# Fitting a minibinder to ParE

The surface that the binder covers in this study is a patch of strands, loops and helices on ParE, a plasmid stabilization system protein from Verrucomicrobiae. The binder is a helical miniprotein of 68 residues.

Target sequence: MPAKIYPAARERILEVWDYTEKKWGEQQADAYVRELVSEIETVSAQRHRWRPVLDEALKGVYFFRHRHHYVFFRELTKRRLGVISVLHEKMDLPARLREDAGRE

Starting binder sequence: MSEEEEEAILFKINMLLTEIIDLLKNPPDEEKASEEEIKEYFEDLISAIETAIEYIKIFIEKLIESNQ

This is the structural model for those sequences.
């Protein structure tokens, strides 16, 4: 099942595209975002890679790391993932994740 | 160091430690995995460990600064 990309995560992915495009150009930005989306679909079938966020306010949220980004998601019904956020490792992860999770 | 800074650094450390533990618990099948898959596994593991050490050092440095 294709993953559901929630509004906040969609905005974060666009930010990743914009940053990558400014640094390395459109072709690299397209390739990186396609790679990221492909990895999300791969991880949906690889439950052993689902690592829980250990925070009471974020119960039921999982993550995996792709290069220098963290992808945060929930398990949805019908074997779908709901992607909540995509954050660069240097960001304030708990603050940004809580903000993005409030926009589900 | 503020409580927010501490929380953010510890959050990253916790995520890296979770990744390290998961990698250690799920090594490649030596009989089925290619040499390249085994190499990638160790590179990922070492990278996660090195990154965790980096953030632990940052945490310790900030803690020392807060006590001066």
């Amino acid at each position: 099942m294709p993953a559901k990309i929630y509004p906040a995560a969609r905005e974060r992915i666009l930010e990743v595209w914009d940053y990558t495009e400014k640094k390395w150009g459109e072709q690299q930005a397209d390739a990186y975002v396609r790679e990221l989306v492909s990895e999300i679909e791969t991880v949906s079938a690889q439950r052993h890679r689902w690592r829980p966020v250990l925070d009471e306010a974020l119960k039921g949220v999982y993550f995996f790391r792709h290069r220098h980004h963290y992808v945060f998601f929930r398990e949805l019904t019908k074997r779908r993932l709901g992607v909540i956020s995509v954050l660069h490792e240097k960001m304030d992860l708990p603050a940004r994740l809580r903000e993005d999770a409030g926009r589900e | 160091m503020s409580e927010e800074e501490e929380e953010a650094i510890l959050f990253k450390i916790n995520m890296l430690l979770t990744e390290i533990i998961d990698l250690l618990k799920n090594p490649p099948d030596e009989e089925k995995a290619s040499e390249e898959e085994i190499k990638e596994y160790f590179e990922d593991l070492i990278s996660a460990i090195e990154t965790a050490i980096e953030y632990i050092k940052i945490f310790i440095e900030k803690l020392i600064e807060s006590n001066q």

Every verdict on binding here, like every structure, is computed rather than measured. Each mutant is made from the current lead, the best binder up to that point, and compared with it.

## 1. p.Ala8Ile + p.Lys12Glu

Binder Ala8 and Lys12 lie in helix 1. Their partners are unknown, because the starting design has no reliable placement on ParE. What happens to binding when the binder carries p.Ala8Ile + p.Lys12Glu?

Predicted binding deteriorates, and the starting design stays. Added bulk and a reversed charge leave the placement uncertain, so contacts cannot explain the loss.

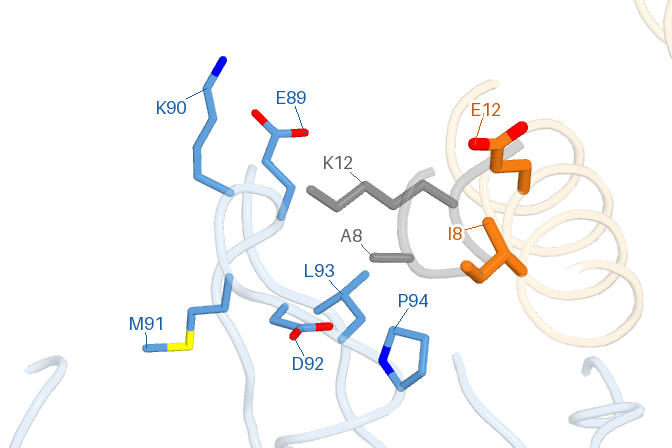
Binder mutations p.Ala8Ile + p.Lys12Glu, with old side chains in gray and new ones in orange, beside target residues Glu89 through Pro94 in blue. Each close-up shows one of several predicted models, with close polar atoms joined by dashes; the text follows the consensus of the predictions, so the two can differ.

## 2. p.Phe11Asn + p.Asp22Pro

Binder Phe11 and Asp22, also in helix 1, have no established partners. Is complex formation favoured or disfavoured by p.Phe11Asn + p.Asp22Pro?

Disfavoured, by prediction, and the mutant is dropped. No dependable complex emerges, though losing an aromatic ring or putting proline in a helix could each be costly.

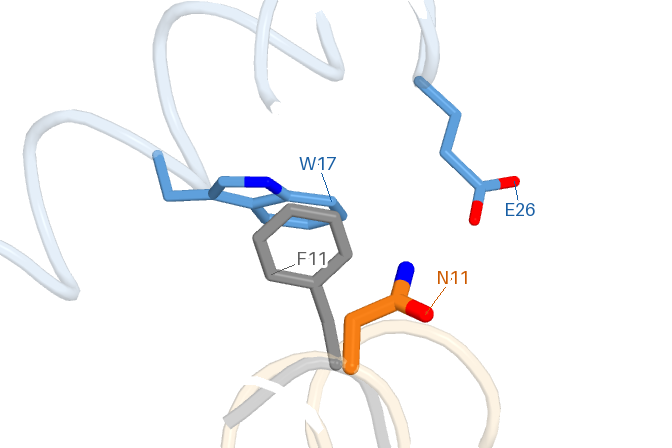
The p.Phe11Asn site with target Trp17 and Glu26, the old binder laid onto the new pose.

## 3. p.Met15Ala + p.Ala33Ser

Binder Met15 is in helix 1 and Ala33 in a loop, neither with assignable contacts. Is p.Met15Ala + p.Ala33Ser bad news for binding?

Yes, modelled binding suffers, and neither mutation is kept. The binder's position remains unresolved, so blaming the lost hydrophobic surface is only a guess.

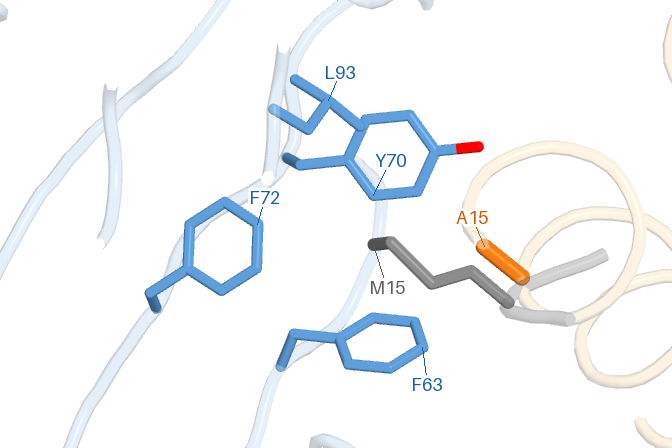
The p.Met15Ala site with target Phe63, Tyr70, Phe72 and Leu93.

## 4. p.Ala8Leu + p.Glu19Arg

What binder Ala8 and Glu19 touch from helix 1 is likewise unknown. Judge the p.Ala8Leu + p.Glu19Arg mutant: does binding drop?

Yes, predicted binding drops, and the starting design remains the current lead. There are no trustworthy contacts to say why.

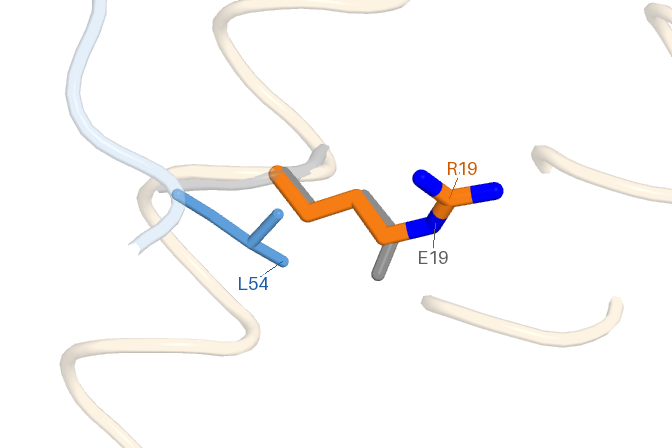
The p.Glu19Arg site with target Leu54, the old binder laid onto the new pose.

## 5. p.Met15Leu

Binder Met15 is a long, flexible side chain in helix 1, with no defined partner. Could p.Met15Leu weaken the interaction?

Unlikely; it is predicted to strengthen it greatly, and this mutant becomes the current lead. The binder now has a well-defined placement, with Leu15 against target Val53, Phe63, Tyr70 and Phe72. Leucine is shorter and branched, and probably fits this largely aromatic patch with less flexibility to give up.

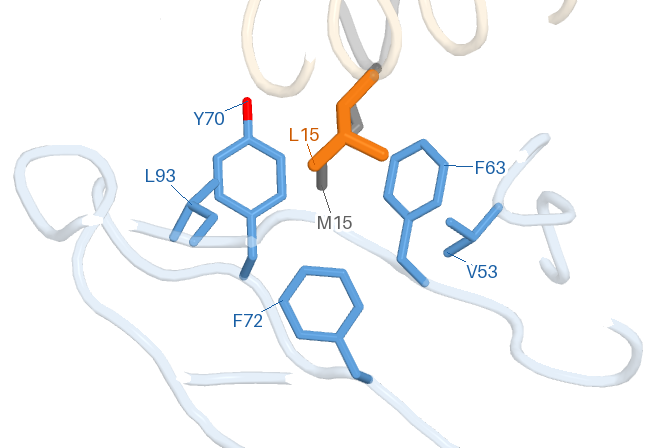
The p.Met15Leu site with target Val53, Phe63, Tyr70, Phe72 and Leu93.

## 6. p.Leu15Phe

Binder Leu15 rests among target Val53, Phe63, Tyr70 and Phe72. What happens to binding with p.Leu15Phe?

Computed binding deteriorates sharply, so leucine stays. The complex becomes uncertain again. Since methionine and phenylalanine both fare far worse than leucine, shape appears to matter here beyond hydrophobicity, and the rigid ring may be too bulky.

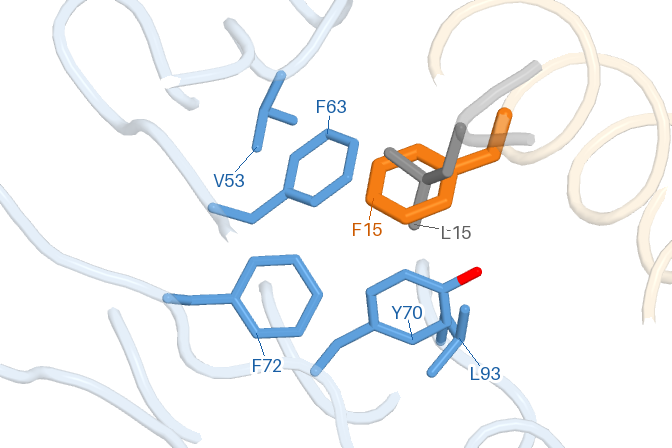
The p.Leu15Phe site with target Val53, Phe63, Tyr70, Phe72 and Leu93.

## 7. p.Asp44Asn + p.Ala48Gly

In binder helix 2, Asp44 hydrogen-bonds through its backbone to target Arg65, which binder Ala48 grazes. Is complex formation favoured or disfavoured by p.Asp44Asn + p.Ala48Gly?

Strongly disfavoured in the prediction, and the pair is discarded. Neither new residue keeps a lasting contact. Binder Ser47 loses its hydrogen bond to target Arg65, and binder Glu19 its salt bridge to target Arg51. Removing a negative charge near arginine may hurt, and glycine may loosen the helix, but the effects cannot be separated.

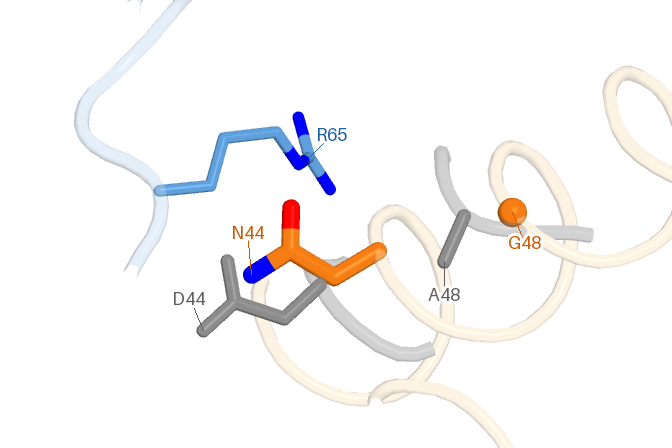
The p.Asp44Asn + p.Ala48Gly sites with target Arg65.

## 8. p.Glu19Ala + p.Leu23Phe

In helix 1, binder Glu19 forms salt bridges with target Arg51 and Arg65, while binder Leu23 just reaches that same Arg51. Is p.Glu19Ala + p.Leu23Phe bad news for binding?

Yes, predicted binding suffers badly, and the current lead stands. The mutant cannot be placed reliably. Leaving the arginines without their acidic partner is a plausible cause, although the larger phenylalanine may contribute.

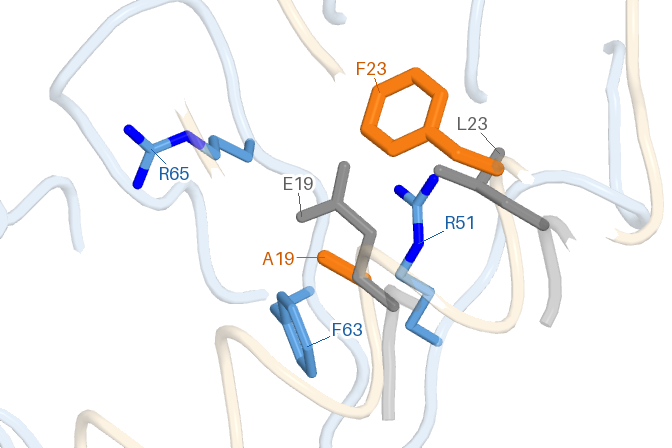
The p.Glu19Ala + p.Leu23Phe sites with target Arg51, Phe63 and Arg65.

## 9. p.Ala8Ser + p.Thr51Leu

Binder Ala8 leans on target Pro94, and binder Thr51, in helix 2, brushes target Glu89. Judge the p.Ala8Ser + p.Thr51Leu mutant: does binding drop?

No, modelled binding climbs, and both mutations enter the current lead. Binder Ser8 stays against target Pro94 and adds a hydrogen bond to target Asp92; binder Leu51 only skims target Arg65 and Glu89. Binder Lys12 gains a hydrogen bond to the target's Lys90 backbone, and binder Tyr55 bonds to target Glu89, though binder Glu19 loses its bridge to target Arg51. Better polar pairing along the target loop may explain the gain, but neither mutation can take sole credit.

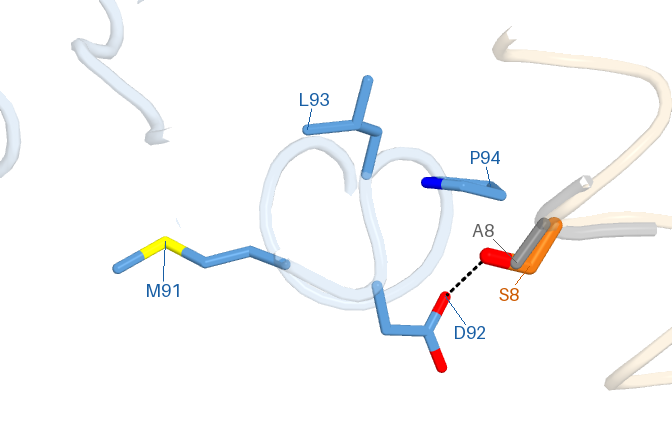
The p.Ala8Ser site with target Met91, Asp92, Leu93 and Pro94.

## 10. p.Lys12Leu + p.Leu15Ala

Binder Lys12 hydrogen-bonds to the backbone of target Glu89, Lys90 and Met91 and lies against target Leu93. Binder Leu15 occupies the aromatic patch. Could p.Lys12Leu + p.Leu15Ala weaken the interaction?

Yes, it is predicted to weaken it greatly, and neither mutation is kept. Binder Leu12 touches target Tyr70, Glu89 and Leu93, but its side chain cannot donate hydrogen bonds. Binder Ala15 retains target Phe63 and Tyr70 while losing Val53 and Phe72. Both the lost bonds and the thinner packing could be responsible.

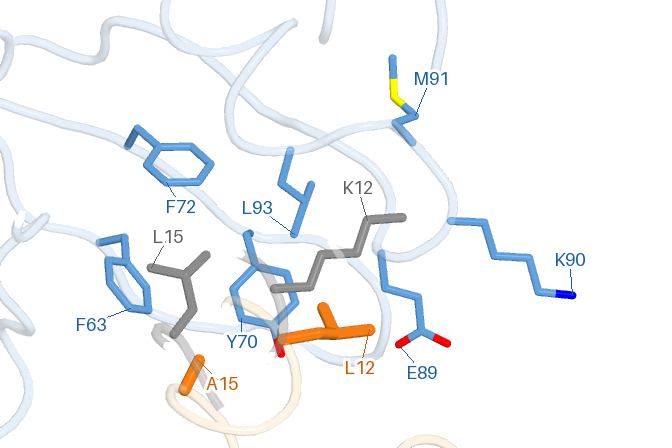
The p.Lys12Leu + p.Leu15Ala sites with target Phe63, Tyr70, Phe72, Glu89, Lys90, Met91 and Leu93.

## 11. p.Asn14Ser + p.Asp22Ser

In helix 1, binder Asn14 hydrogen-bonds to the target's Leu54 backbone, and binder Asp22 forms a salt bridge with target Arg51. What happens to binding with p.Asn14Ser + p.Asp22Ser?

Predicted binding improves, and this mutant becomes the current lead. Binder Ser14 hardly meets target Leu54, but binder Ser22 hydrogen-bonds to target Arg51 and the target's His48 backbone. Binder Glu19 regains its bridge to that arginine and binder Asn26 settles against the histidine, while binder Ser8 loses its bond to target Asp92. A small hydroxyl side chain may suit this corner better than aspartate, though neither serine is tested alone.

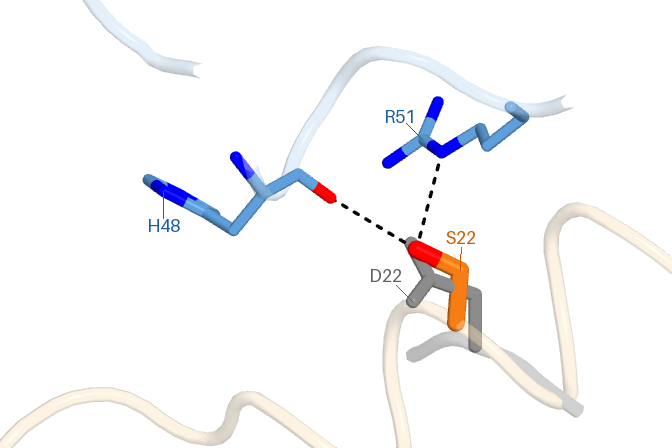
The p.Asp22Ser site with target His48 and Arg51.

## 12. p.Asn67Lys

Binder Asn67, at the end of helix 2, makes no persistent contact with ParE. Is complex formation favoured or disfavoured by p.Asn67Lys?

Neither; predicted formation is about the same, and the current lead is retained. Lysine finds no regular partner either, presumably because the position lies outside the interface.

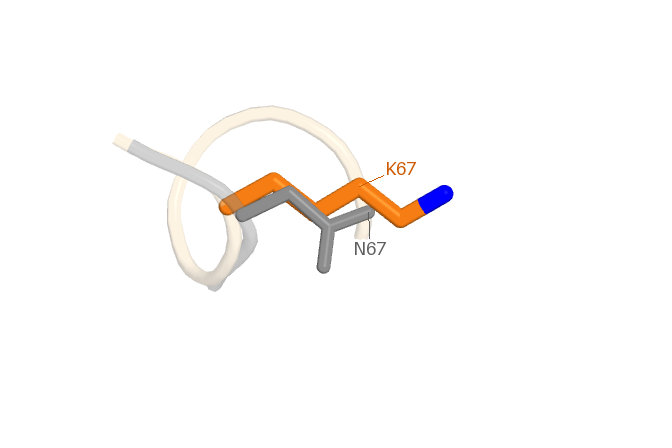
The p.Asn67Lys site, with no target residue close enough to draw.

## 13. p.Phe11Leu + p.Glu19Trp

Binder Phe11 nestles among target Val53, Leu58, Phe72, Leu93 and Pro94, while binder Glu19 pairs with target Arg51 and Arg65. Is p.Phe11Leu + p.Glu19Trp bad news for binding?

Yes, computed binding suffers severely, and the mutant is set aside. No clear docking arrangement survives. Leucine may underfill the hydrophobic pocket, and bulky, neutral tryptophan cannot form salt bridges; either could dominate.

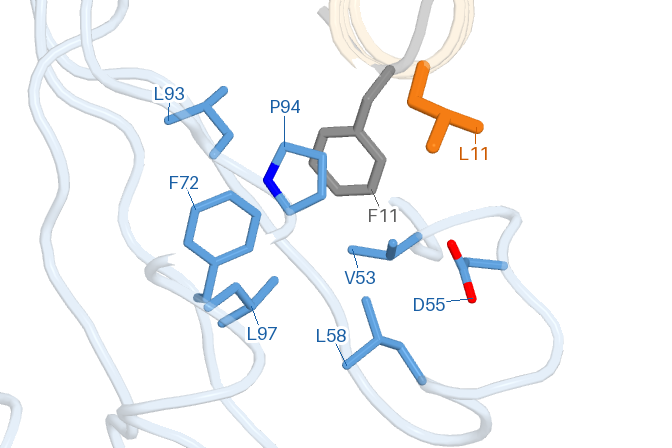
The p.Phe11Leu site with target Val53, Leu58, Phe72, Leu93 and Pro94, the mutant laid onto the earlier design's pose.

## 14. p.Ser14Leu + p.Asn26Leu

Binder Ser14 grazes target Leu54, and binder Asn26, in a loop, rests on target His48. Judge the p.Ser14Leu + p.Asn26Leu mutant: does binding drop?

No, predicted binding holds roughly steady, and the current lead stays. Binder Leu14 sits more fully against target Leu54, binder Leu26 scarcely reaches target His48, and binder Ser8 recovers its bond to target Asp92. Small gains and losses may cancel, or these contacts may matter little.

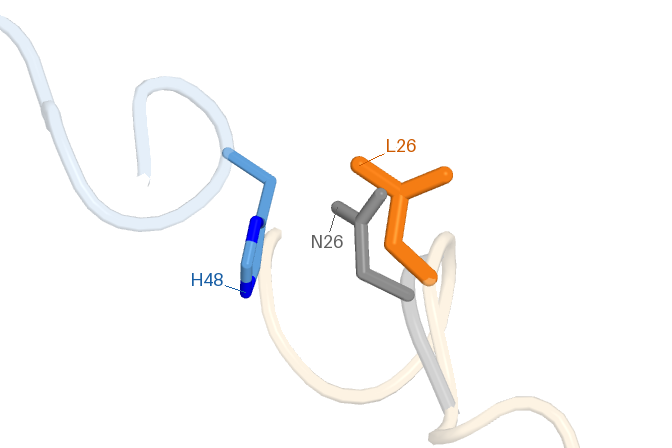
The p.Asn26Leu site with target His48.

## 15. p.Lys12Gln + p.Leu15Ala

Binder Lys12 bonds to the target backbone from Glu89 to Met91, and binder Leu15 contacts target Phe63, Tyr70 and Phe72. Could p.Lys12Gln + p.Leu15Ala weaken the interaction?

Yes, a large weakening is expected, and the pair is dropped. The placement becomes unreliable. Glutamine can donate hydrogen bonds but lacks lysine's charge and reach. However, mutant 10 shares p.Leu15Ala, so that mutation might account for much of both losses.

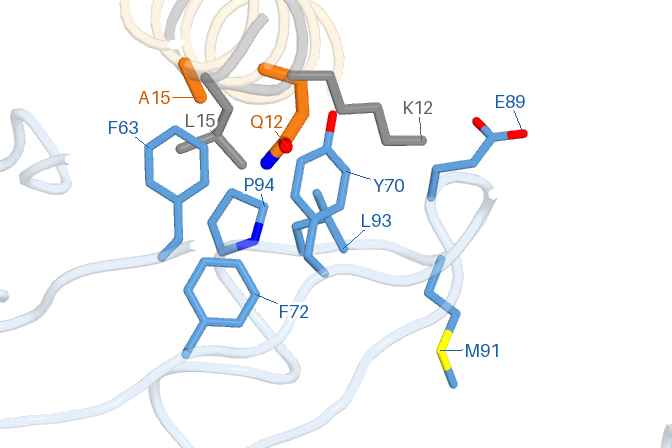
The p.Lys12Gln + p.Leu15Ala sites with target Phe63, Tyr70, Phe72, Glu89 and Met91, the mutant laid onto the earlier design's pose.

## 16. p.Glu7Leu + p.Phe11Trp

Binder Glu7, in helix 1, forms a salt bridge with target Arg98 and touches target Pro94, but lies near the like charge of target Asp55. Binder Phe11 fills its hydrophobic pocket. What happens to binding with p.Glu7Leu + p.Phe11Trp?

Predicted binding deteriorates, and the current lead is unchanged. Binder Leu7 has no stable partner. Binder Trp11 keeps the pocket contacts, reaches target Leu97 and hydrogen-bonds to target Asp55. The lost salt bridge may outweigh these additions, or the larger ring may fit less comfortably.

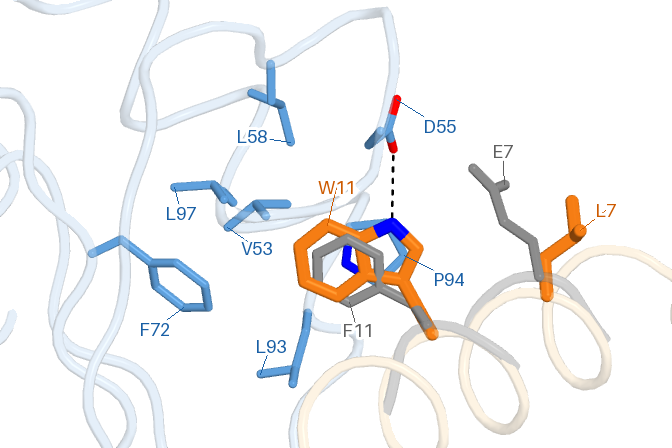
The p.Glu7Leu + p.Phe11Trp sites with target Val53, Asp55, Leu58, Phe72, Leu93, Pro94 and Leu97.

## What ParE wants from a binder

The best design is mutant 11, predicted to bind far better than the start. It carries p.Ala8Ser + p.Asn14Ser + p.Met15Leu + p.Asp22Ser + p.Thr51Leu.

Final binder sequence: MSEEEEESILFKISLLLTEIISLLKNPPDEEKASEEEIKEYFEDLISAIELAIEYIKIFIEKLIESNQ

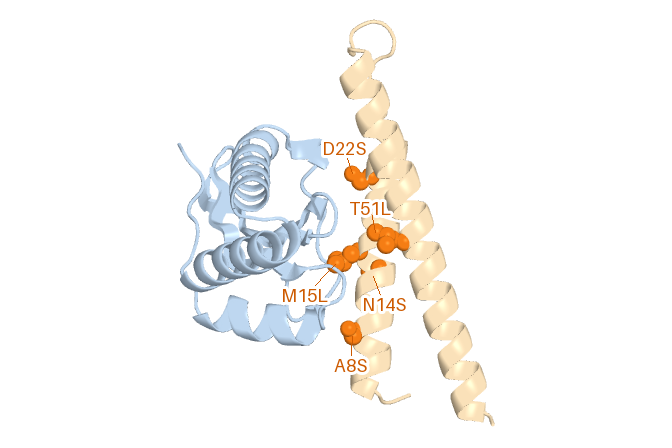
The whole final complex, with ParE in pale blue, the binder in pale orange and side chains that differ from the start as orange spheres.

The predictions favour a hydrophobic centre on binder helix 1. The clearest preference is leucine at position 15, against target Phe63, Tyr70 and Phe72. Beside it, binder Phe11 fills the pocket running from target Val53 and Leu58 across to Leu93 and Pro94.

Around that centre they favour polar partners, though the evidence comes from contacts and paired mutations. Binder Lys12 and Tyr55 hold the target loop at Glu89, and binder Glu7 pairs with target Arg98. Binder Glu19 bridges target Arg51 and Arg65, binder Ser22 bonds to target His48 and Arg51, and binder Asp44 and Ser47 engage target Arg65 from helix 2.

The predictions argue against methionine or phenylalanine at binder position 15, and probably alanine too. More tentatively, they discourage replacing binder Phe11, removing the charges at binder positions 7, 12, 19 and 44, or putting proline or glycine into the helices.